Scientist: The target is nitrophorin-7, a nitric oxide-carrying protein from Rhodnius prolixus. The site spans several of its strands and their neighbouring loops.

Target sequence: LPGECSVNVIPKKNLDKAKFFSGTWYETHYLDMDPQATEKFCFSFAPRESGGTVKEALYHFNVDSKVSFYNTGTGPLESNGAKYTAKFNTVDKKGKEIKPADEKYSYTVTVIEAAKQSALIHICLQEDGKDIGDLYSVLNRNKNALPNKKIKKALNKVSLVLTKFVVTKDLDCKYDDKFLSSWQK

Starting minibinder, 64 residues: MSVKMEFFLIVSEKLLPEEVIEALEDAVKNAKTPEEKKEAEENLEFFKELAKEMRAYLEKLRKR

Predicted starting complex, target first:
Amino acid sequence: LPGECSVNVIPKKNLDKAKFFSGTWYETHYLDMDPQATEKFCFSFAPRESGGTVKEALYHFNVDSKVSFYNTGTGPLESNGAKYTAKFNTVDKKGKEIKPADEKYSYTVTVIEAAKQSALIHICLQEDGKDIGDLYSVLNRNKNALPNKKIKKALNKVSLVLTKFVVTKDLDCKYDDKFLSSWQK
Amino acid sequence: MSVKMEFFLIVSEKLLPEEVIEALEDAVKNAKTPEEKKEAEENLEFFKELAKEMRAYLEKLRKR
Repeated sequence: LPGECSVNVIPKKNLDKAKFFSGTWYETHYLDMDPQATEKFCFSFAPRESGGTVKEALYHFNVDSKVSFYNTGTGPLESNGAKYTAKFNTVDKKGKEIKPADEKYSYTVTVIEAAKQSALIHICLQEDGKDIGDLYSVLNRNKNALPNKKIKKALNKVSLVLTKFVVTKDLDCKYDDKFLSSWQK
Repeated sequence: MSVKMEFFLIVSEKLLPEEVIEALEDAVKNAKTPEEKKEAEENLEFFKELAKEMRAYLEKLRKR
């Protein structure tokens, strides 16, 4: 049904949490499951984990409007070590909170596959606990990276092909690496 | 609905015109270089226009 997130998104077994929840990830490819999605975004984030809690900084750039926006997200990491649901707030580019998290909204991240330089995640957005949309996100430590065979294999397991994805290096992306690099574990 | 667009709208709705304008005006005020100030001013102007359209867009979504 429209709005419902994909089923059977399997968290990666034995995810190396120290490697995934460090540094900065850049979204190099994404596939929004809504076929009518037209606006283009660039996304990068700095996930961190301590004591079973994920805390992350998120940066988006709306390519069509040229608007940048900044968030932090917080939520518990599931016992599998590869899936978390976060509440998010809005911050300025120096990380100062503008608005507290709205309890109405959350997002769930599932790490499907990860390597040292690359990853595949699924993101599901909820409103009042109800799915309102999802996407798959191909991540890399290098914003211009080409996808590798491990990521392509993981996509095939969920019956997706990379040629259907938005390729963000083809967009006029903007990033704020100062914001993300200043984020502490 | 597109996840990235929904996320953008949710963030923008919580930053209704007064709060968004204040944050962007602060960015212009705190700019350290002419290049930063010009970028901040462009963002402020763009968001003012976008806020009008986003309010109408959110109204349509709530009526569905």

Colleague: However plausible they look, the structures and binding effects are all predictions, not measurements. Each mutant is compared with the reference, the best design so far. Initially that is the starting minibinder, which has no reliable placement on the target.

Scientist: What does Phe7 to Trp, in the binder's first helix, do?

Colleague: Predicted binding is greatly improved, and this mutant becomes the reference. The binder now has a defined position, with Trp7 against the target's Leu58, His60, Phe69, Phe88 and Tyr107 and hydrogen-bonded to its Asn71. A broad ring plausibly suits this largely aromatic pocket.

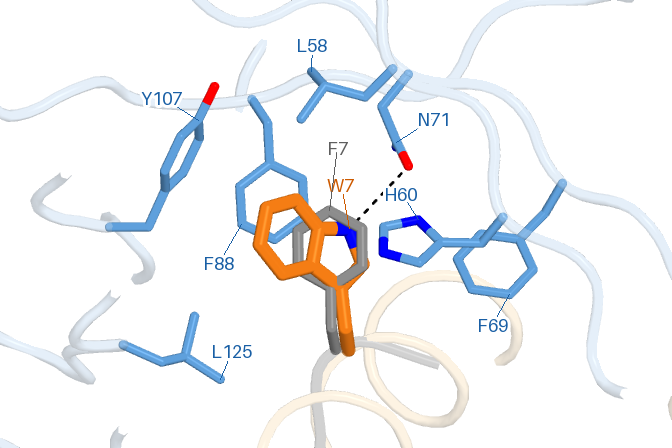
Phe7 to Trp, with the old side chain gray, the new one orange, and target residues including Phe69, Asn71 and Phe88 blue. In every panel, a dashed line is a polar contact in that particular model; the text counts only contacts that most of the models share.

Scientist: And Tyr57 to Leu, in the third helix?

Colleague: That is a poorer predicted binder, so Tyr stays. Tyr57 rests on the target's Asn62 and Ser65, whereas Leu finds no lasting partner. Contacts also shift elsewhere, so the tyrosine may help hold the binder's orientation.

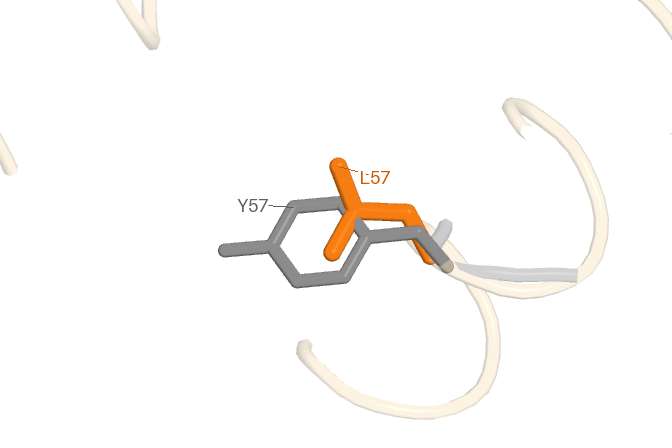
Tyr57 to Leu, with the old binder overlaid on the new pose and no target residue near enough to draw.

Scientist: What about Glu6 to Tyr, in the first helix?

Colleague: Predicted binding is essentially unchanged, and the reference stands. Glu only grazes the target's Leu125 and Ile132. Tyr lies against both, but covering this hydrophobic patch brings no evident benefit.

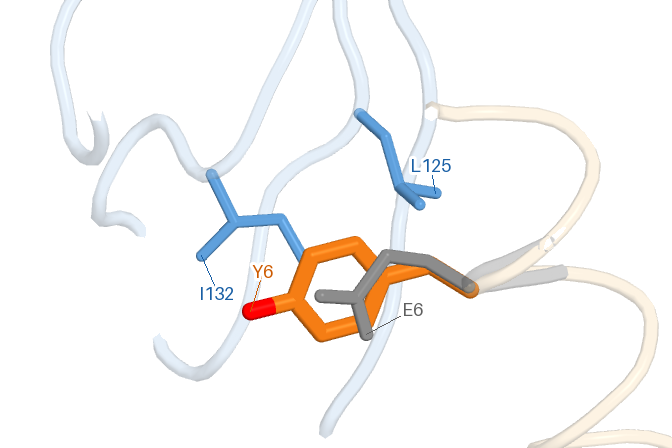
Glu6 to Tyr beside target Leu125 and Ile132.

Scientist: Suppose Lys4 to His, in the first helix, comes with Phe46 to Tyr, in the third?

Colleague: The pair comes out about level in the prediction and is not kept. His4 trades a salt bridge to target Glu27 for a hydrogen bond and adds contact with target Phe43. Position 46 leaves the target's Lys93 for its Val67 and Lys174. Gains and losses may cancel.

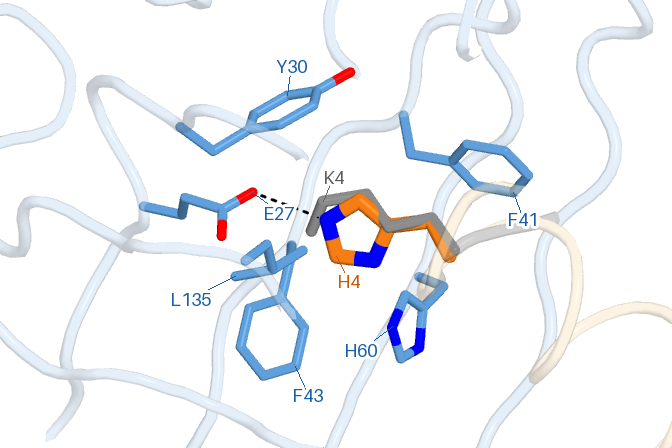
Lys4 to His among target Glu27, Tyr30, Phe41 and Phe43.

Scientist: How about Lys14 to Ala, in the first helix, with Ile21 to Lys, in the second?

Colleague: This is a better predicted binder, and both mutations carry forward. Position 14 gives up a salt bridge to target Asp102 and meets target Lys99 instead, while position 21 has no stable contact before or after. The contacts don't explain the gain or show which mutation supplies it.

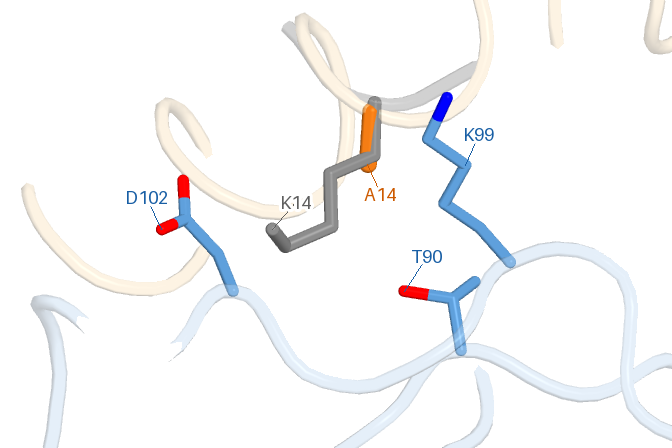
Lys14 to Ala near target Thr90, Lys99 and Asp102.

Scientist: And Trp7 to Tyr, with Met54 to Phe in the third helix?

Colleague: Predicted binding is sharply reduced, so neither is kept. The reference has Trp7 in the aromatic pocket and Met54 on target Val67, but the mutant cannot be placed reliably. Tyrosine's hydroxyl may fit the pocket badly, though Phe54 could equally be responsible.

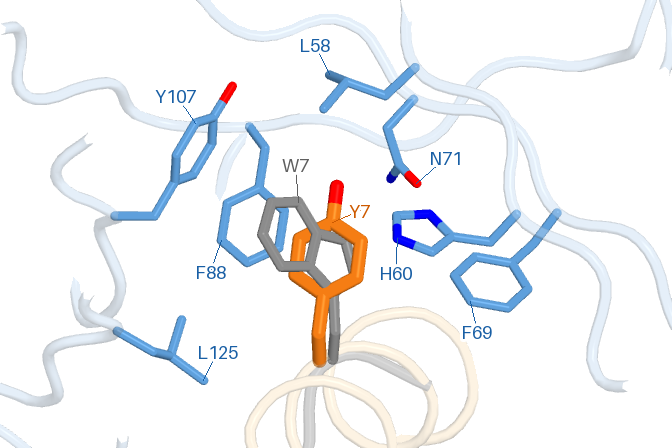
Trp7 to Tyr with target His60, Phe69, Asn71 and Phe88.

Scientist: What of Ala14 to Gly, with Asn43 to His in the third helix?

Colleague: That mutant comes out far ahead in the prediction and becomes the reference. His43 keeps Asn's hydrogen bond to target Asp92, adds one to the backbone of target Glu97, and nestles against that chain's Asp92, Lys96 and Ile98. Gly14, unlike Ala, hardly reaches target Lys99. A polar ring fitting this loop is an appealing explanation, but the mutations aren't separated.

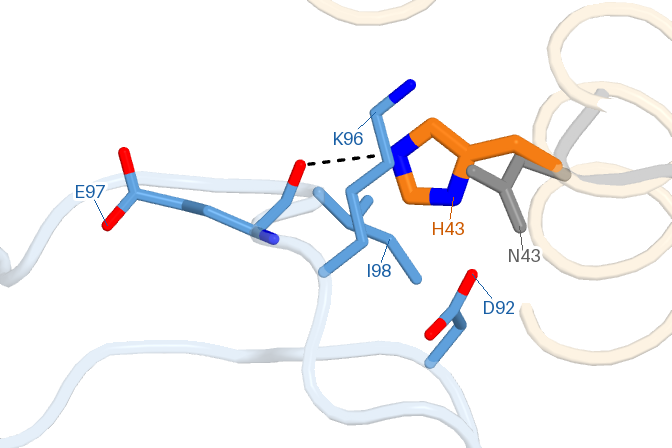
Asn43 to His beside target Asp92, Lys96, Glu97 and Ile98, with the old binder overlaid on the new pose.

Scientist: What happens with Val3 to Ala and Lys4 to His, early in the first helix?

Colleague: The pair comes out behind in the prediction and is dropped. Ala3 keeps the target's Asp134 and Leu135 but loses its Leu125, Gly133 and a backbone hydrogen bond to its Asp32. His4 again replaces the salt bridge with a hydrogen bond. Since the earlier His4 mutant comes out level, the smaller side chain at position 3 is the likelier cause.

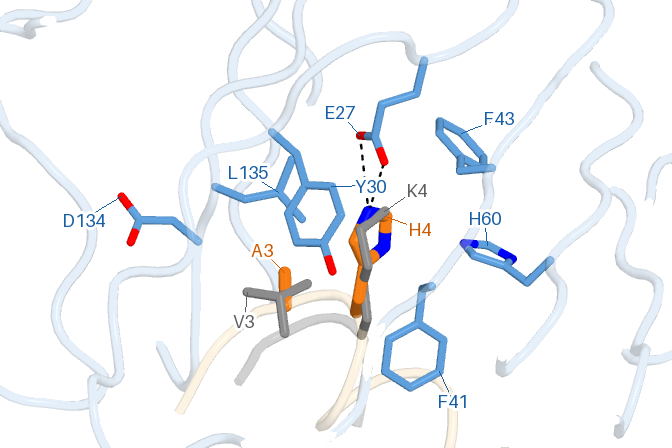
Val3 to Ala and Lys4 to His near target Glu27, Phe41, Asp134 and Leu135.

Scientist: And Phe47 to Leu, in the third helix?

Colleague: It is a much poorer predicted binder, so Phe stays. The ring lies against target Ile98, which Leu only brushes, and contacts at the binder's N-terminus rearrange. One weakened contact hardly explains so large a drop; perhaps Phe47 also supports the helices' arrangement.

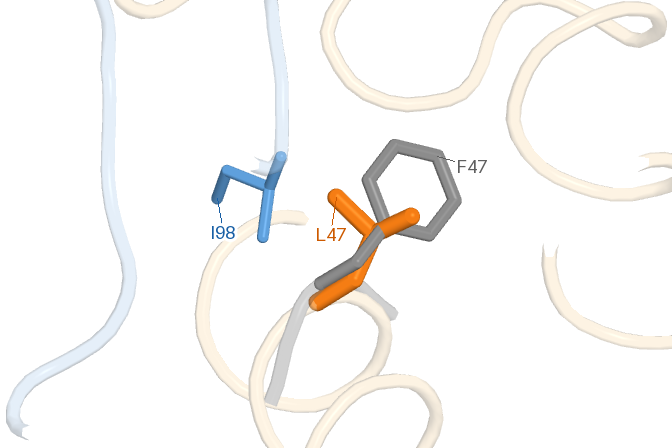
Phe47 to Leu beside target Ile98.

Scientist: How does Trp7 to Val fare, with Glu42 to Asp in the third helix?

Colleague: Predicted binding is greatly reduced, and the reference stands. Trp7 fills the pocket and Glu42 forms a salt bridge with target Lys94, whereas the mutant has no dependable position. Both new side chains are shorter and may fail to reach their partners.

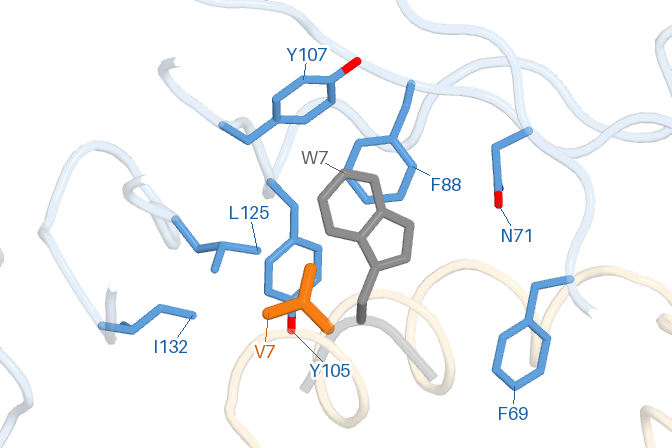
Trp7 to Val with target Phe69, Phe88, Tyr107 and Leu125.

Scientist: What about Lys4 to His, with Glu22 to Gln in the second helix?

Colleague: Predicted binding is about unchanged, and neither carries forward. Neither residue at 22 engages the target steadily. His4 hydrogen-bonds to target Glu27 and adds target Phe43 to its neighbours, which may offset the lost salt bridge.

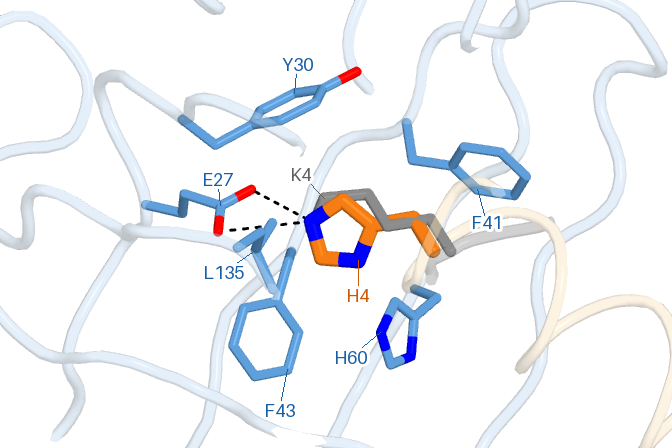
Lys4 to His beside target Glu27, Tyr30, Phe41 and Phe43.

Scientist: And Met5 to Val with Glu6 to Gln, both in the first helix?

Colleague: This is a poorer predicted binder and is not kept. Val5 retains Met's contacts with target Glu39 and Phe41, and Gln6 gains a hydrogen bond to the backbone of target Ile132. Among other shifts, the binder's Phe8 and Tyr57 leave target Asn62. The local contacts don't explain the loss, though valine's low helix propensity might contribute.

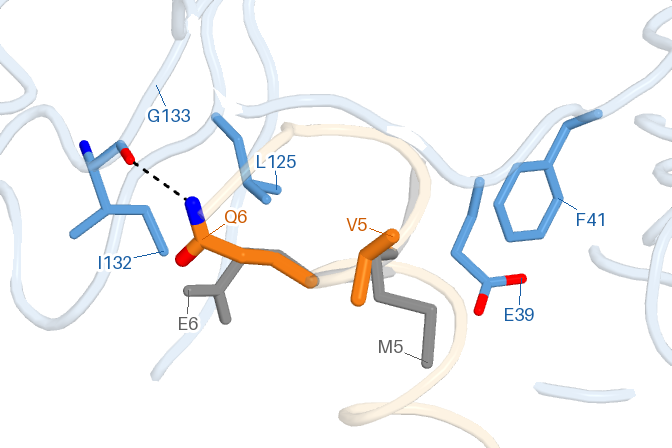
Met5 to Val and Glu6 to Gln near target Glu39, Phe41 and Ile132.

Scientist: Suppose Val3 to Tyr comes with Trp7 to Met?

Colleague: They come out roughly even in the prediction, so the reference holds. Tyr3 keeps Val's contacts and adds target Ile123. Met7 touches target Phe69, Phe88 and Leu125 but loses Trp's other partners. A flexible hydrophobic chain may suffice here, or Tyr3 may compensate.

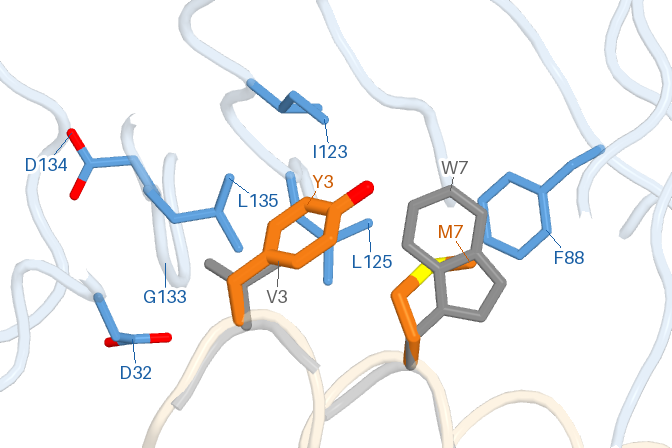
Val3 to Tyr and Trp7 to Met near target Asp32, Phe88, Ile123 and Leu125.

Scientist: What does Trp7 to Phe do alone?

Colleague: Predicted binding is essentially unchanged, and Trp stays. Phe7 sits against target His60, Phe69, Asn71, Phe88 and Leu125, without Trp's hydrogen bond. Trp's large advantage in the starting design is absent here, perhaps because the mutations kept since then help hold the binder in place.

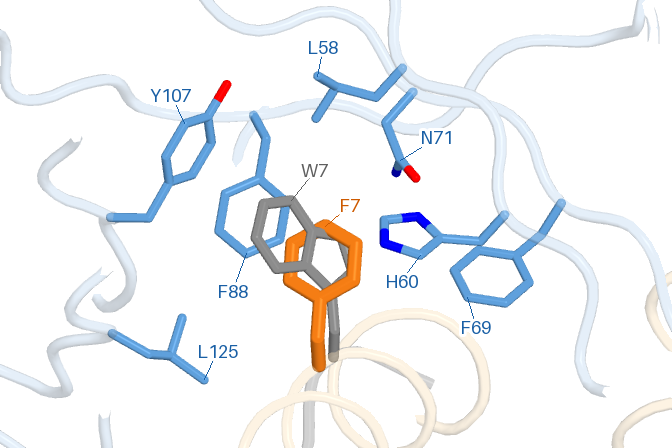
Trp7 to Phe among target His60, Phe69, Asn71 and Phe88.

Scientist: And Phe46 to Tyr alone?

Colleague: It comes out far behind in the prediction, so Phe stays. Tyr46 keeps target Tyr70, Asp92 and Ile98 but loses target Lys93, and the binder's Glu42 loses its salt bridge to target Lys94. The hydroxyl may disturb a snug fit. In the earlier, level Tyr46 mutant, this position has different neighbours.

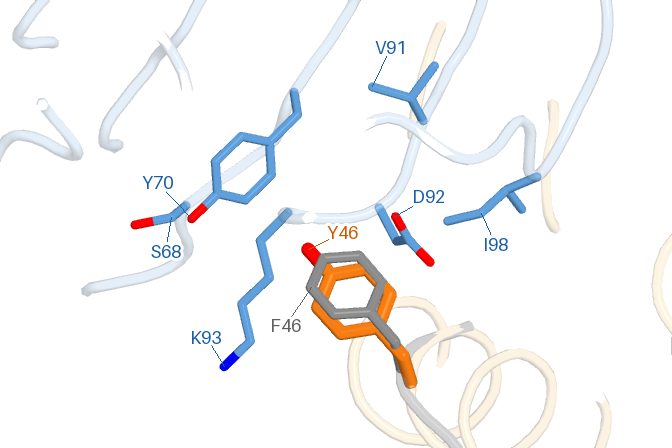
Phe46 to Tyr beside target Tyr70, Asp92, Lys93 and Ile98.

Scientist: How about Ile10 to Phe, in the first helix, with Tyr57 to Lys?

Colleague: That is a far poorer predicted binder and is discarded. Ile10 rests on target Phe88 and Tyr105, and Tyr57 on target Asn62, Asp64 and Ser65, with a hydrogen bond to that Asp. The mutant has no reliable placement. Crowding at 10 or losing the ring at 57 could account for it.

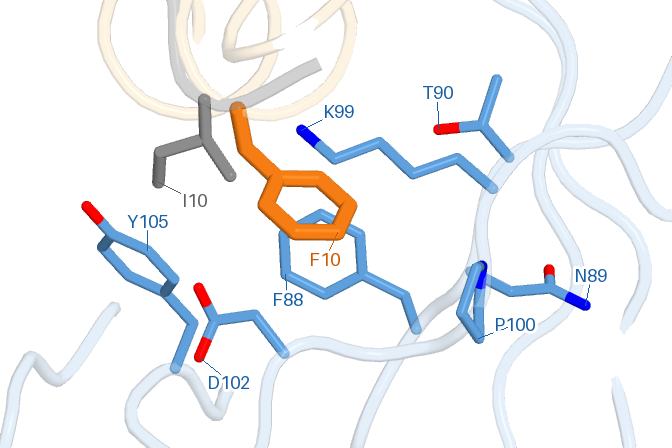
Ile10 to Phe near target Phe88, Thr90 and Tyr105.

Scientist: What of Lys4 to Val with Val11 to Thr, both in the first helix?

Colleague: Predicted binding is strongly reduced, and neither is kept. Val4 touches only target Phe41 and His60, losing target Glu27, Tyr30 and Leu135. Thr11 keeps target Phe69 and Thr90 and gains hydrogen bonds, including one to target Asn71. Losing the link to Glu27, which Lys and His both make, may outweigh those gains, but Thr11 could also contribute.

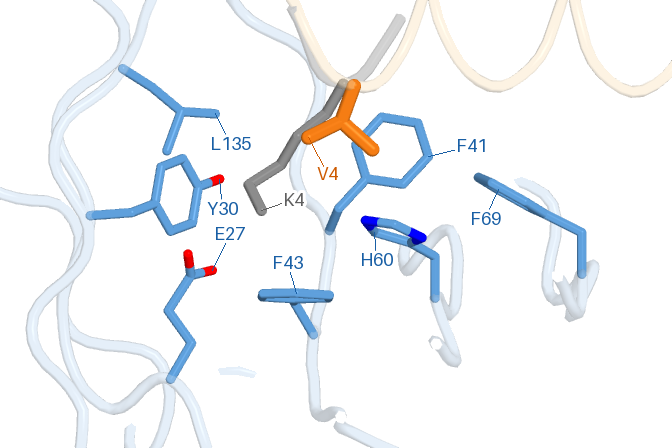
Lys4 to Val with target Glu27, Tyr30, Phe41 and His60.

Scientist: And Trp7 to Phe with Ile10 to Leu?

Colleague: The pair falls far behind in the prediction, and the reference stands. Trp7 and Ile10 both lie against target Phe88, but the mutant finds no dependable position. Since Phe7 alone is tolerated, Leu10 appears responsible, at least alongside Phe7, suggesting that side-chain shape matters there.

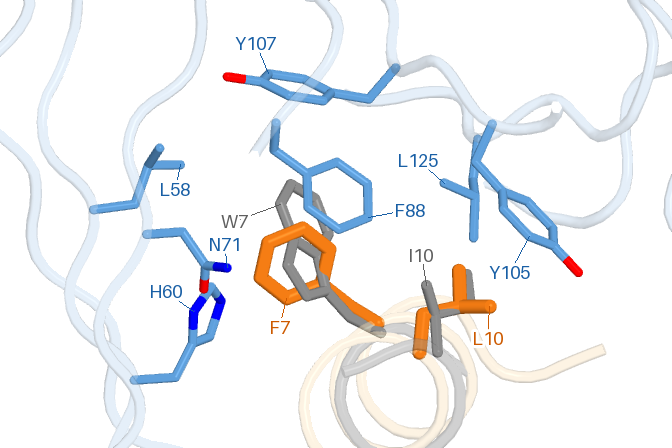
Trp7 to Phe and Ile10 to Leu near target Phe88, Tyr105 and Tyr107.

Scientist: Which design is best overall?

Colleague: The one carrying Phe7 to Trp, Lys14 to Gly, Ile21 to Lys and Asn43 to His. It is a far better predicted binder than the start, with a confidently modelled interface.

Final sequence: MSVKMEWFLIVSEGLLPEEVKEALEDAVKNAKTPEEKKEAEEHLEFFKELAKEMRAYLEKLRKR

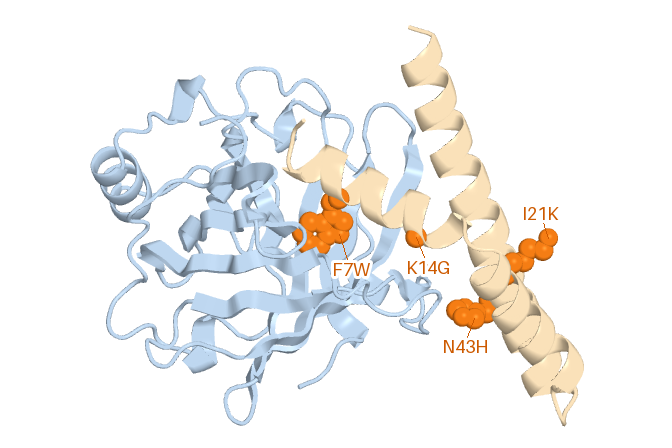
The final complex, with the target pale blue, the binder pale orange and side chains differing from the start as orange spheres.

Scientist: So what does this target want from a binder?

Colleague: On the binder's first helix, the predictions favor a large hydrophobic residue at 7 for the aromatic pocket, most dependably Trp, with Ile at 10. They favor Lys or His at 4 to reach target Glu27, and probably something larger than Ala at 3.

On the third helix, they favor Phe46 and Phe47 against target Ile98, Tyr57 by target Asn62 and Ser65, and His43 by target Asp92, in combination with Gly14. They disfavor Leu at 47 or 57 and, in the final setting, Tyr at 46. Paired mutations also caution against Tyr or Val at 7, Val at 4, and Phe or Leu at 10.